A nanobody against a C39 family peptidase

The surface that this nanobody covers on its target, a C39 family peptidase, consists mostly of loops, with short stretches of helix and strand. It presents aromatic and aliphatic side chains, scattered charges and exposed backbone groups.

Target sequence: MAKEIKRDPTPFKKVNGKIFFGNPYDGFVGDMYSLKTPGYGVYHGPLAELAKKYIPNRVTDMTGSEFNDILYPVSEGRPVLVIHNSWFKELPDSQFQTWHTPTGKVKITMREHAVLITGYDEKYVYFNDPLANLKNRKVDNKDFIEGWVQMGSQAISYVNS

Starting nanobody: EVKLVESGGGLVQPGGSLRLSCAASGSLSSLNSVGWYRQTPGKQRDLVADITSGDDTDYGDSVKGRFTISRDNTKNTVYLQMNSLKPEDTAVYYCYGKLSFLISYWGQGTQVTVSS

Predicted starting complex, target first:
């Protein structure tokens, strides 16, 4: 599956402190199979496109939704994948760098992360972190939402047919 | 293929020090972040420390001020200097590298035992 994801093949280059690289909105940036070049990853669009190839008509890219709207699938027992950061709150500007890509400038953090929202209440958002192999983590809901919005309100859900 | 190999674990008395090393089979600068988790039996892994490709560091609350993460990109090695060790630091320590939110790598783990 990862081998079939759309790629942004733009090579990494750093000139006078400016970073030139690919755009994770356009495709997977970096080399996912070796440590010979910098790696980064991919954002919601290419990831949703890949998922739709395997489970057609059951994947919804909910990026740009209000947070309350992505809680609806969660309330029905369907986890929602979100792009976040590893602090799970709004990051200071010092945590971001600007990449100059063929399709424009993009602000990037190396603390980029993804989790599966599994539940919520009036105080907390509950989630699993499969990449770090952690389950049932909870975070203050205001902090979680602010960080999520800062990361572009990126969310992907699926539905049972 | 990426391999991460830990070394430097062992038995140490409370108050002592250890330095863990993690050798990578490729360029560390290609990973978004590298670091260390630890695990005690029956519990989930806890973040100990990590360092991003931009040299930003993070530490678990229980180890702040006592542990220091660093890396040497020319040797493709990340280090964890552990000072003022306590019995509660006893765990298996895993080297961890994140290429992307889709792809992570883990070492086999090294045992650290702090005996009272």
């Amino acid at each position: 599956m990862a081998k079939e994801i759309k790629r942004d093949p733009t090579p990494f280059k750093k000139v006078n402190g400016k970073i030139f690289f690919g755009n994770p909105y356009d495709g997977f940036v970096g080399d996912m199979y070796s440590l010979k070049t910098p790696g980064y990853g991919v954002y919601h669009g290419p990831l949703a496109e890949l998922a739709k190839k395997y489970i057609p008509n059951r994947v919804t890219d909910m990026t740009g939704s209000e947070f309350n709207d992505i809680l609806y699938p969660v309330s029905e027992g369907r986890p929602v994948l979100v792009i976040h950061n590893s602090w799970f709150k709004e990051l200071p500007d010092s945590q971001f760098q600007t990449w100059h890509t063929p399709t424009g400038k993009v602000k990037i953090t190396m603390r980029e992360h993804a989790v599966l929202i599994t539940g919520y209440d009036e105080k907390y958002v509950y989630f699993n972190d499969p990449l770090a192999n952690l389950k049932n983590r909870k975070v203050d809901n205001k902090d979680f939402i602010e960080g999520w919005v800062q990361m572009g309100s990126q969310a992907i859900s699926y539905v049972n047919s | 293929e990426v391999k991460l190999v830990e070394s430097g674990g062992g038995l140490v008395q409370p108050g002592g020090s250890l330095r863990l090393s993690c050798a990578a089979s490729g360029s560390l600068s290609s990973l978004n972040s590298v670091g260390w988790y630890r695990q005690t039996p029956g519990k989930q892994r806890d973040l100990v420390a990590d360092i991003t490709s931009g040299d930003d560091t993070d530490y678990g609350d229980s180890v702040k001020g006592r542990f220091t993460i660093s890396r040497d990109n020319t040797k493709n090695t990340v280090y964890l200097q552990m000072n003022s060790l306590k019995p509660e630091d006893t765990a298996v320590y895993y080297c961890y590298g994140k290429l992307s939110f889709l792809i992570s790598y883990w070492g086999q783990g090294t045992q650290v035992t702090v005996s009272s």

All structures here are computed, and each effect on binding is estimated from them rather than measured. Residues are numbered sequentially along each chain, not by an antibody scheme. Each trial makes replacements in the incumbent, the best nanobody so far, and is compared with it.

The first trial makes Asp50→Glu in CDR2, and predicted affinity decreases sharply. The aspartate forms a salt bridge with target Arg111, whereas the variant cannot be placed reliably on the target. Glutamate keeps the charge, so its extra length is the likely difficulty.

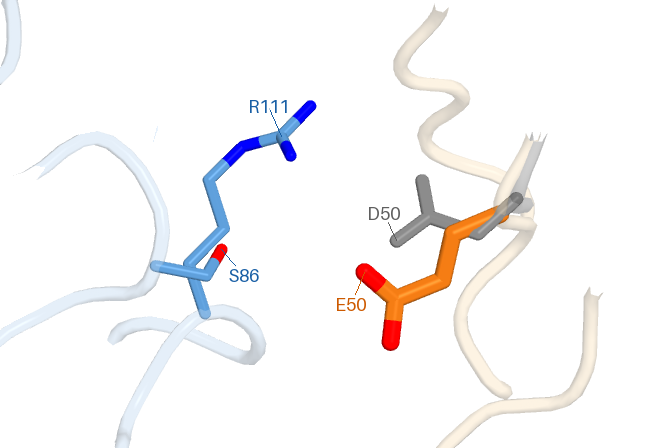
Asp50→Glu, with the old side chain in gray, the new one in orange, and target Ser86 and Arg111 in blue. Each close-up shows one of several predicted models, with close polar atoms joined by dashes; the text counts only contacts that most of the models share.

Leu31→Thr, Asp50→Leu and Thr52→Ser together are predicted to destabilize the complex severely. The original residues touch target Leu35, Met110 and Arg111, and no dependable arrangement emerges without them. Leucine cannot form the salt bridge, though the other replacements may also contribute.

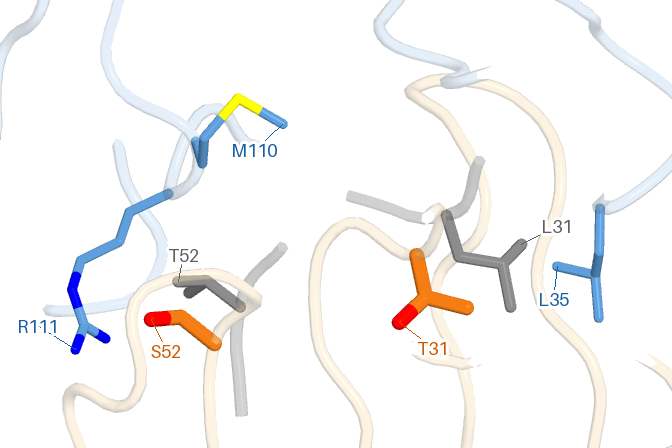
Thr52→Ser and Leu31→Thr, with target Leu35, Met110 and Arg111.

Ser30→Leu, Thr52→Lys and Phe101→Thr leave predicted affinity about unchanged, and the incumbent stays. Leu30 lies along the target loop from Leu35 to Pro38. Thr101 trades hydrophobic packing for hydrogen bonds with target Tyr40, Val42 and Glu112. Lys52 brings a like charge near target Arg111, whose salt bridge with binder Asp50 passes to Asp58. Gains and losses may cancel.

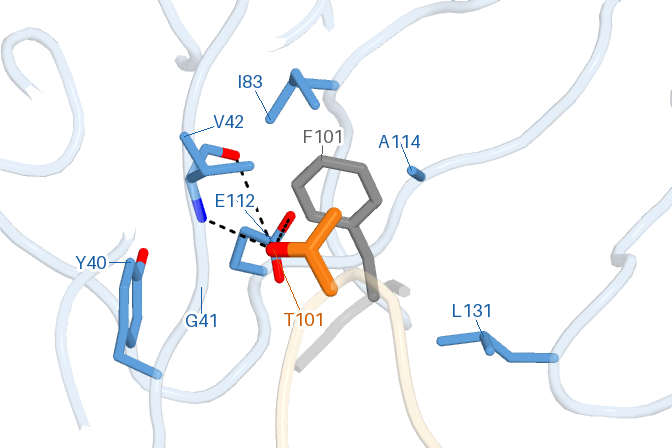
Phe101→Thr among target Tyr40, Val42, Ile83, Glu112 and Ala114.

With Asp56→Asn alone, predicted affinity increases greatly, and the variant becomes the incumbent. The aspartate makes a salt bridge with target Arg111 and a hydrogen bond with Gln95. The asparagine instead bonds to the backbone of target Ser94, rests against Gln95 and engages Arg111 through its own backbone. An amide can donate a hydrogen bond where a carboxylate cannot, which plausibly suits this site.

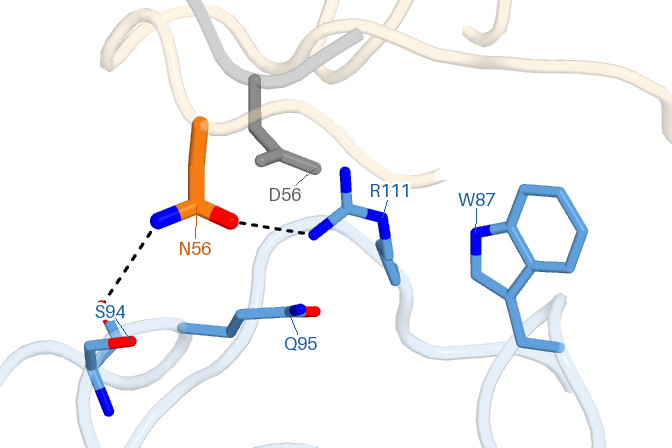
Asp56→Asn beside target Trp87, Ser94, Gln95 and Arg111.

Combining Asn56→Asp, Lys98→Phe and Ile103→Gly decreases predicted affinity steeply. The bond to target Ser94 disappears, and Phe98, although it meets target His113 and Leu131, cannot reproduce the lysine's hydrogen bonds to the backbone of Met110 and Glu112. Position 103 makes little contact either way, so the lost bonds are the likelier cause.

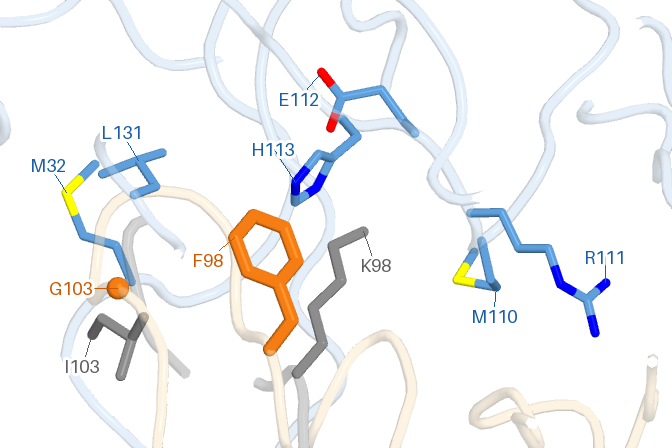
Lys98→Phe and Ile103→Gly, with target Met110, Glu112, His113 and Leu131.

Asp50→Leu with Tyr59→Lys is predicted to destabilize the complex greatly. No credible binding geometry results. In the incumbent, Tyr59 only grazes the target, while Asp50 bonds to both target Trp87 and Arg111, so suspicion falls mainly on the missing carboxylate.

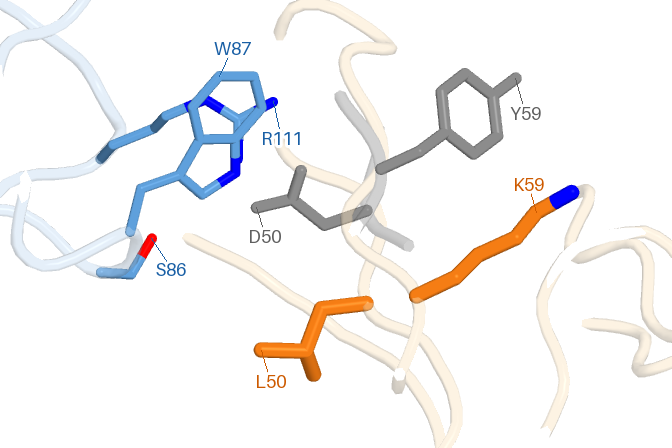
Asp50→Leu and Tyr59→Lys, with target Ser86, Trp87 and Arg111.

A trial of Asn56→Asp and Ser104→His brings a large decrease in predicted affinity. His104 keeps the serine's contacts with target Leu131, while Asp56 regains its salt bridge but loses target Ser94. The nanobody also shifts, and its framework Leu47 leaves target Ser86 and Trp87. This fits a preference for Asn56, without ruling out a cost from histidine.

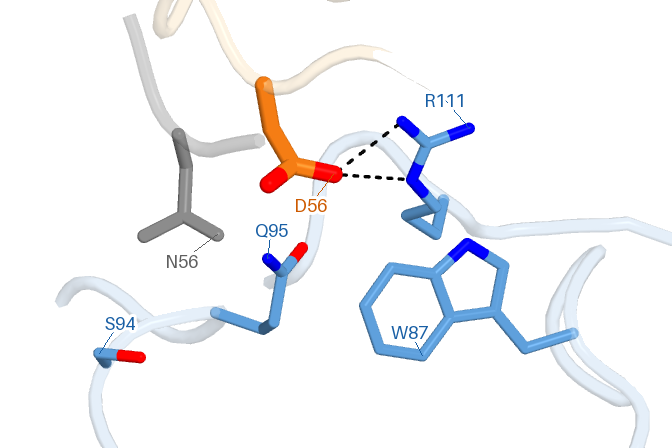
Asn56→Asp beside target Trp87, Ser94, Gln95 and Arg111.

Asp50→Glu, Thr57→Arg and Phe101→Leu jointly decrease predicted affinity. Here Glu50 does pair with target Arg111, but it exchanges Trp87 for Ser86, suggesting that the salt bridge is only part of the aspartate's contribution. Leu101 moves toward target His113 and Ala114 and loses the backbone bond with Tyr40. Arg57 makes almost no contact.

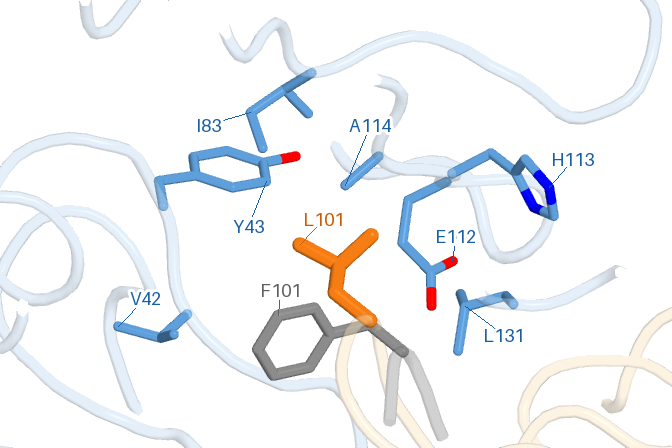
Phe101→Leu among target Val42, Glu112, His113 and Ala114.

Asn32→Phe and Asp58→Asn are predicted to stabilize the complex, and both are carried forward. Phe32 gives up a hydrogen bond to target Gly39 but lies against Gly39, Tyr40 and Met110. Asn58 retains the contacts with target Trp87 and Gln95 and adds packing against the latter. Framework Asp46 and Asp61 also gain salt bridges with target Arg137 and Lys89. Neither replacement can be credited alone.

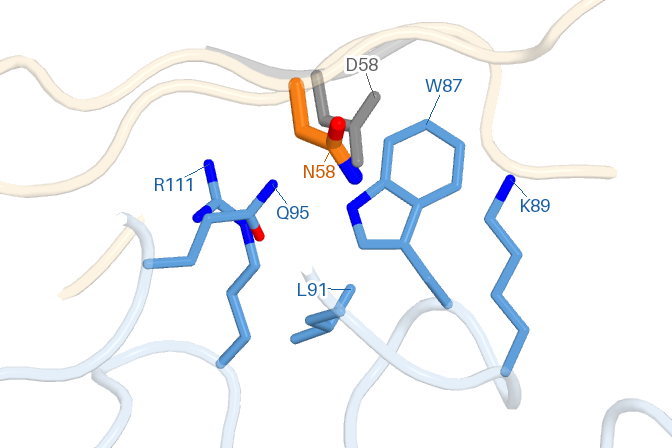
Asp58→Asn near target Trp87, Lys89 and Gln95.

With Thr57→Met, Tyr59→Val and Ile103→Phe, predicted affinity decreases. Positions 57 and 59 remain marginal to the interface. Phe103 loses the isoleucine's contact with target Tyr33, perhaps because the ring fits poorly there, and binder Asn58 parts from target Gln95.

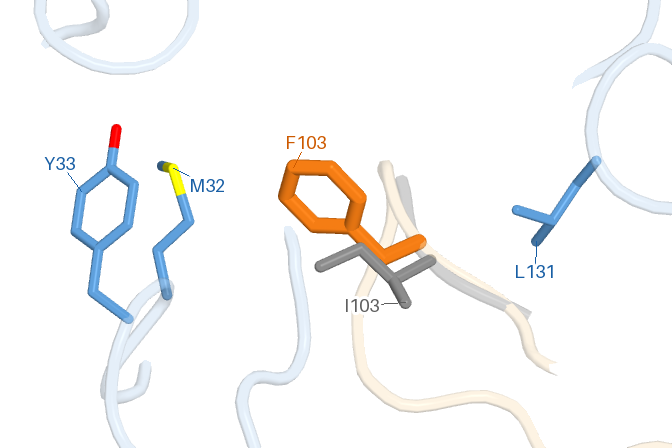
Ile103→Phe, with target Met32, Tyr33 and Leu131.

The pair Ser30→Met and Thr57→Tyr is predicted to destabilize the complex markedly. Met30 touches target Leu35 as serine does, and Tyr57 finds no lasting partner. The salt bridge to target Lys89 is lost elsewhere, but the local contacts do not explain so large an effect.

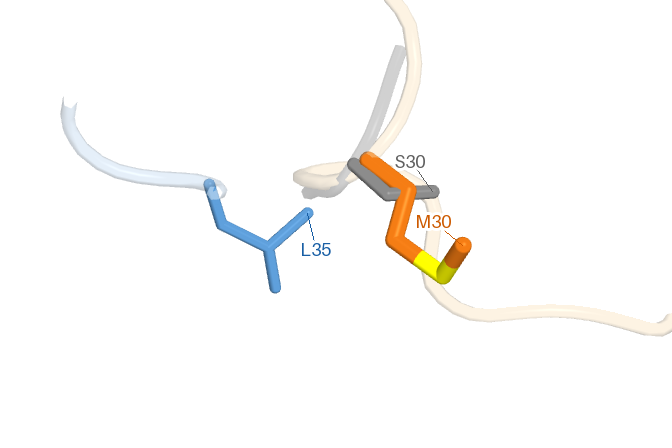
Ser30→Met beside target Leu35, with the old binder superimposed on the new pose.

When Asp50→Asn, Asn58→Asp and Leu99→Arg are combined, predicted affinity decreases drastically. The model yields no trustworthy complex. Asn50 lacks the charge that pairs with target Arg111, Asp58 undoes an accepted replacement, and Arg99 puts a charge where leucine meets target Leu35. Any of these could matter.

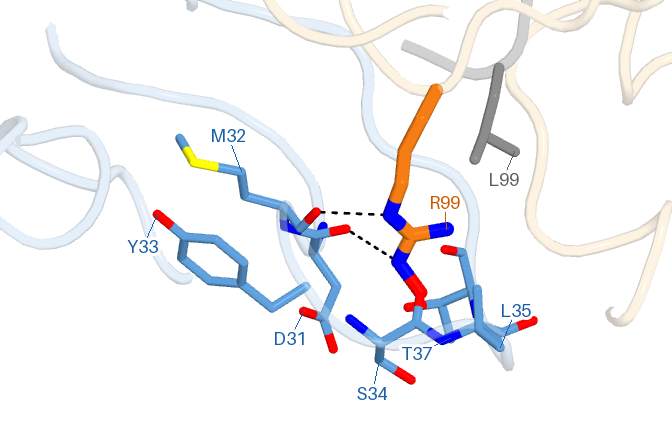
Leu99→Arg near target Met32, Tyr33 and Leu35.

The single replacement Tyr96→Phe decreases predicted affinity. Tyrosine rests against target Ala132, while phenylalanine holds no consistent contact, and the salt bridge to target Arg137 also goes. The two side chains differ only by a hydroxyl, which presumably helps position the ring.

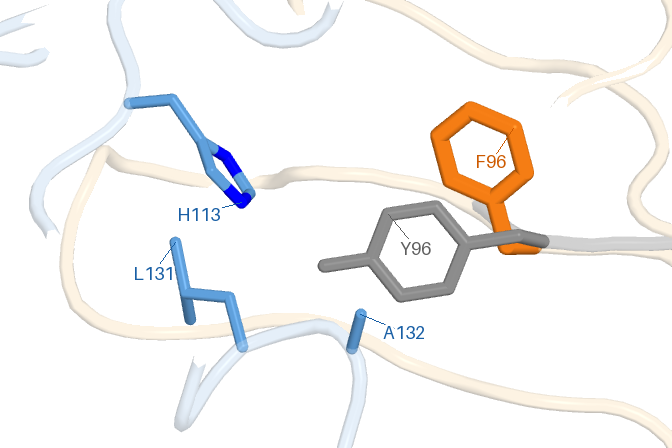
Tyr96→Phe, with target His113, Leu131 and Ala132.

Thr52→Tyr, Leu102→Tyr and Ser104→Asp are predicted to destabilize the complex severely. In the incumbent, Thr52 touches target Met110 and Arg111, Leu102 meets target Ala2 and Met32, and Ser104 bonds to the backbone of target Leu131. The variant's placement is too uncertain to interpret, though crowding by two rings or a poorly accommodated charge is plausible.

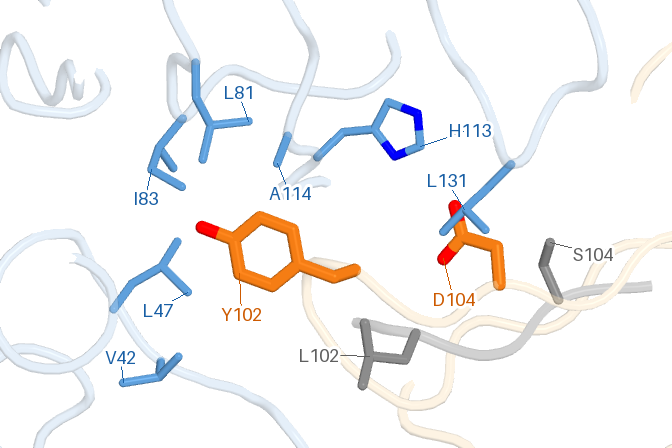
Leu102→Tyr and Ser104→Asp, with target Val42, Leu47, His113 and Leu131.

Phe32→Asn, Ser33→Ala and Ile103→Val increase predicted affinity, and all three pass into the incumbent. Asn32 recovers its bond to the backbone of target Gly39, Ala33 brushes target Met110, and Val103 preserves the contact with target Tyr33. Framework Arg45 gains bonds to the target backbone at Ala132 and Asn133. The source of the gain is unresolved, but a ring at position 32 appears dispensable.

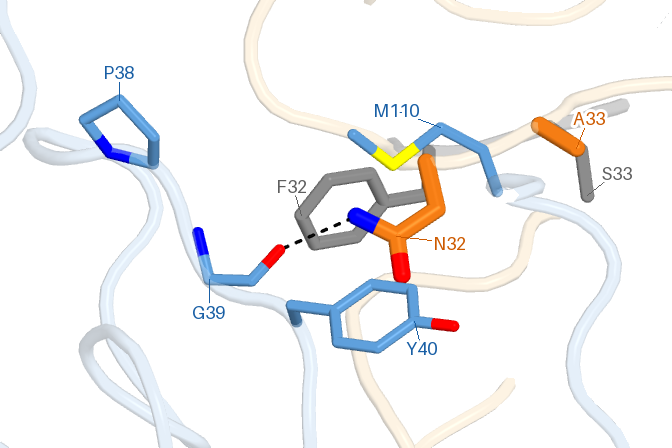
Phe32→Asn and Ser33→Ala near target Gly39, Tyr40 and Met110.

After Leu31→Phe, predicted affinity is essentially the same, so leucine is kept. The ring sits more fully against target Leu35, but binder Arg45 and Tyr96 lose hydrogen bonds to the target, which may offset the added packing.

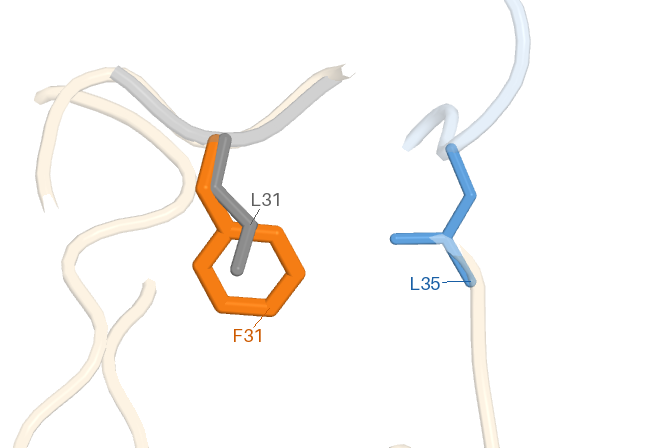
Leu31→Phe beside target Leu35.

Ser30→Arg, Tyr59→Phe and Phe101→Met are predicted to stabilize the complex and are adopted. Arg30 gives up serine's hydrogen bond but stretches along target Leu35, Lys36, Thr37 and Pro38. Met101 keeps the backbone bond with target Tyr40 and the packing against Gly41, Val42 and Glu112, while leaving Phe28, Leu47 and Ala114. Phe59 stays peripheral, and binder Lys98 gains a salt bridge with target Glu112. The individual contributions cannot be separated.

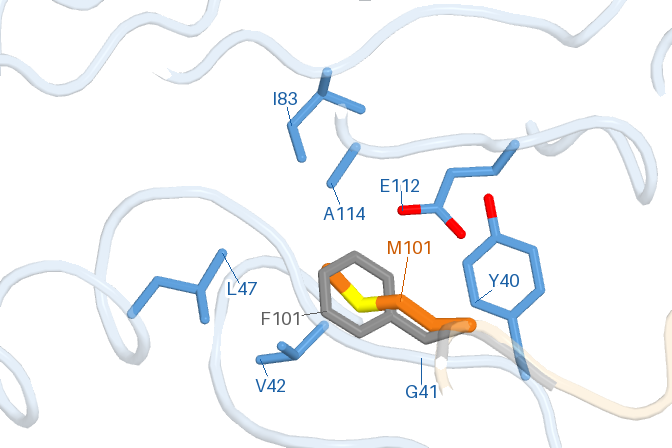
Phe101→Met among target Tyr40, Gly41, Val42 and Glu112.

This incumbent is the best design overall, with a confidently modelled interface and a large increase in predicted affinity over the start. It carries Ser30→Arg, Ser33→Ala, Asp56→Asn, Asp58→Asn, Tyr59→Phe, Phe101→Met and Ile103→Val.

Final nanobody: EVKLVESGGGLVQPGGSLRLSCAASGSLSRLNAVGWYRQTPGKQRDLVADITSGDNTNFGDSVKGRFTISRDNTKNTVYLQMNSLKPEDTAVYYCYGKLSMLVSYWGQGTQVTVSS

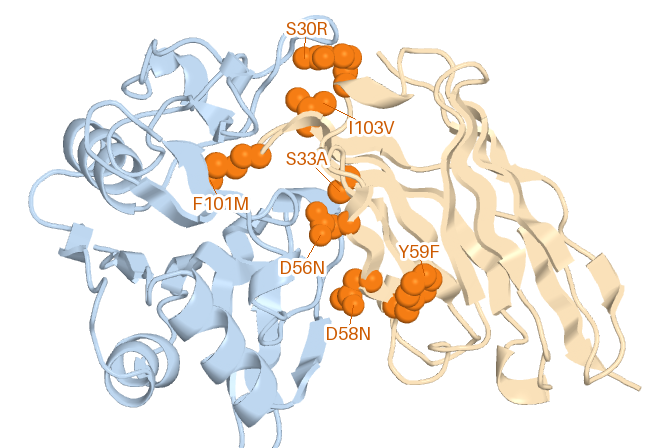
The final complex, with the target in pale blue, the binder in pale orange and the side chains that differ from the start as orange spheres.

Against this target, the predictions most clearly favor a short carboxylate at binder position 50, facing target Trp87 and Arg111, a neutral amide at 56 for the backbone of target Ser94, and tyrosine at 96 beside target Ala132. Each preference is supported by a single replacement.

Combined replacements give weaker support to Asn58 against target Trp87, Lys98 at target Glu112, Leu99 and Val103 over target Tyr33, Leu102 on target Met32, and Ser104 at the backbone of target Leu131. Position 30 accommodates arginine along the target loop, and position 101 need not be aromatic, with methionine keeping the backbone bond to target Tyr40. The predictions disfavor lengthening or neutralizing Asp50, restoring an acid at 56 and removing the hydroxyl of Tyr96. Larger side chains at 57 also seem best avoided, although they are tested only alongside other replacements.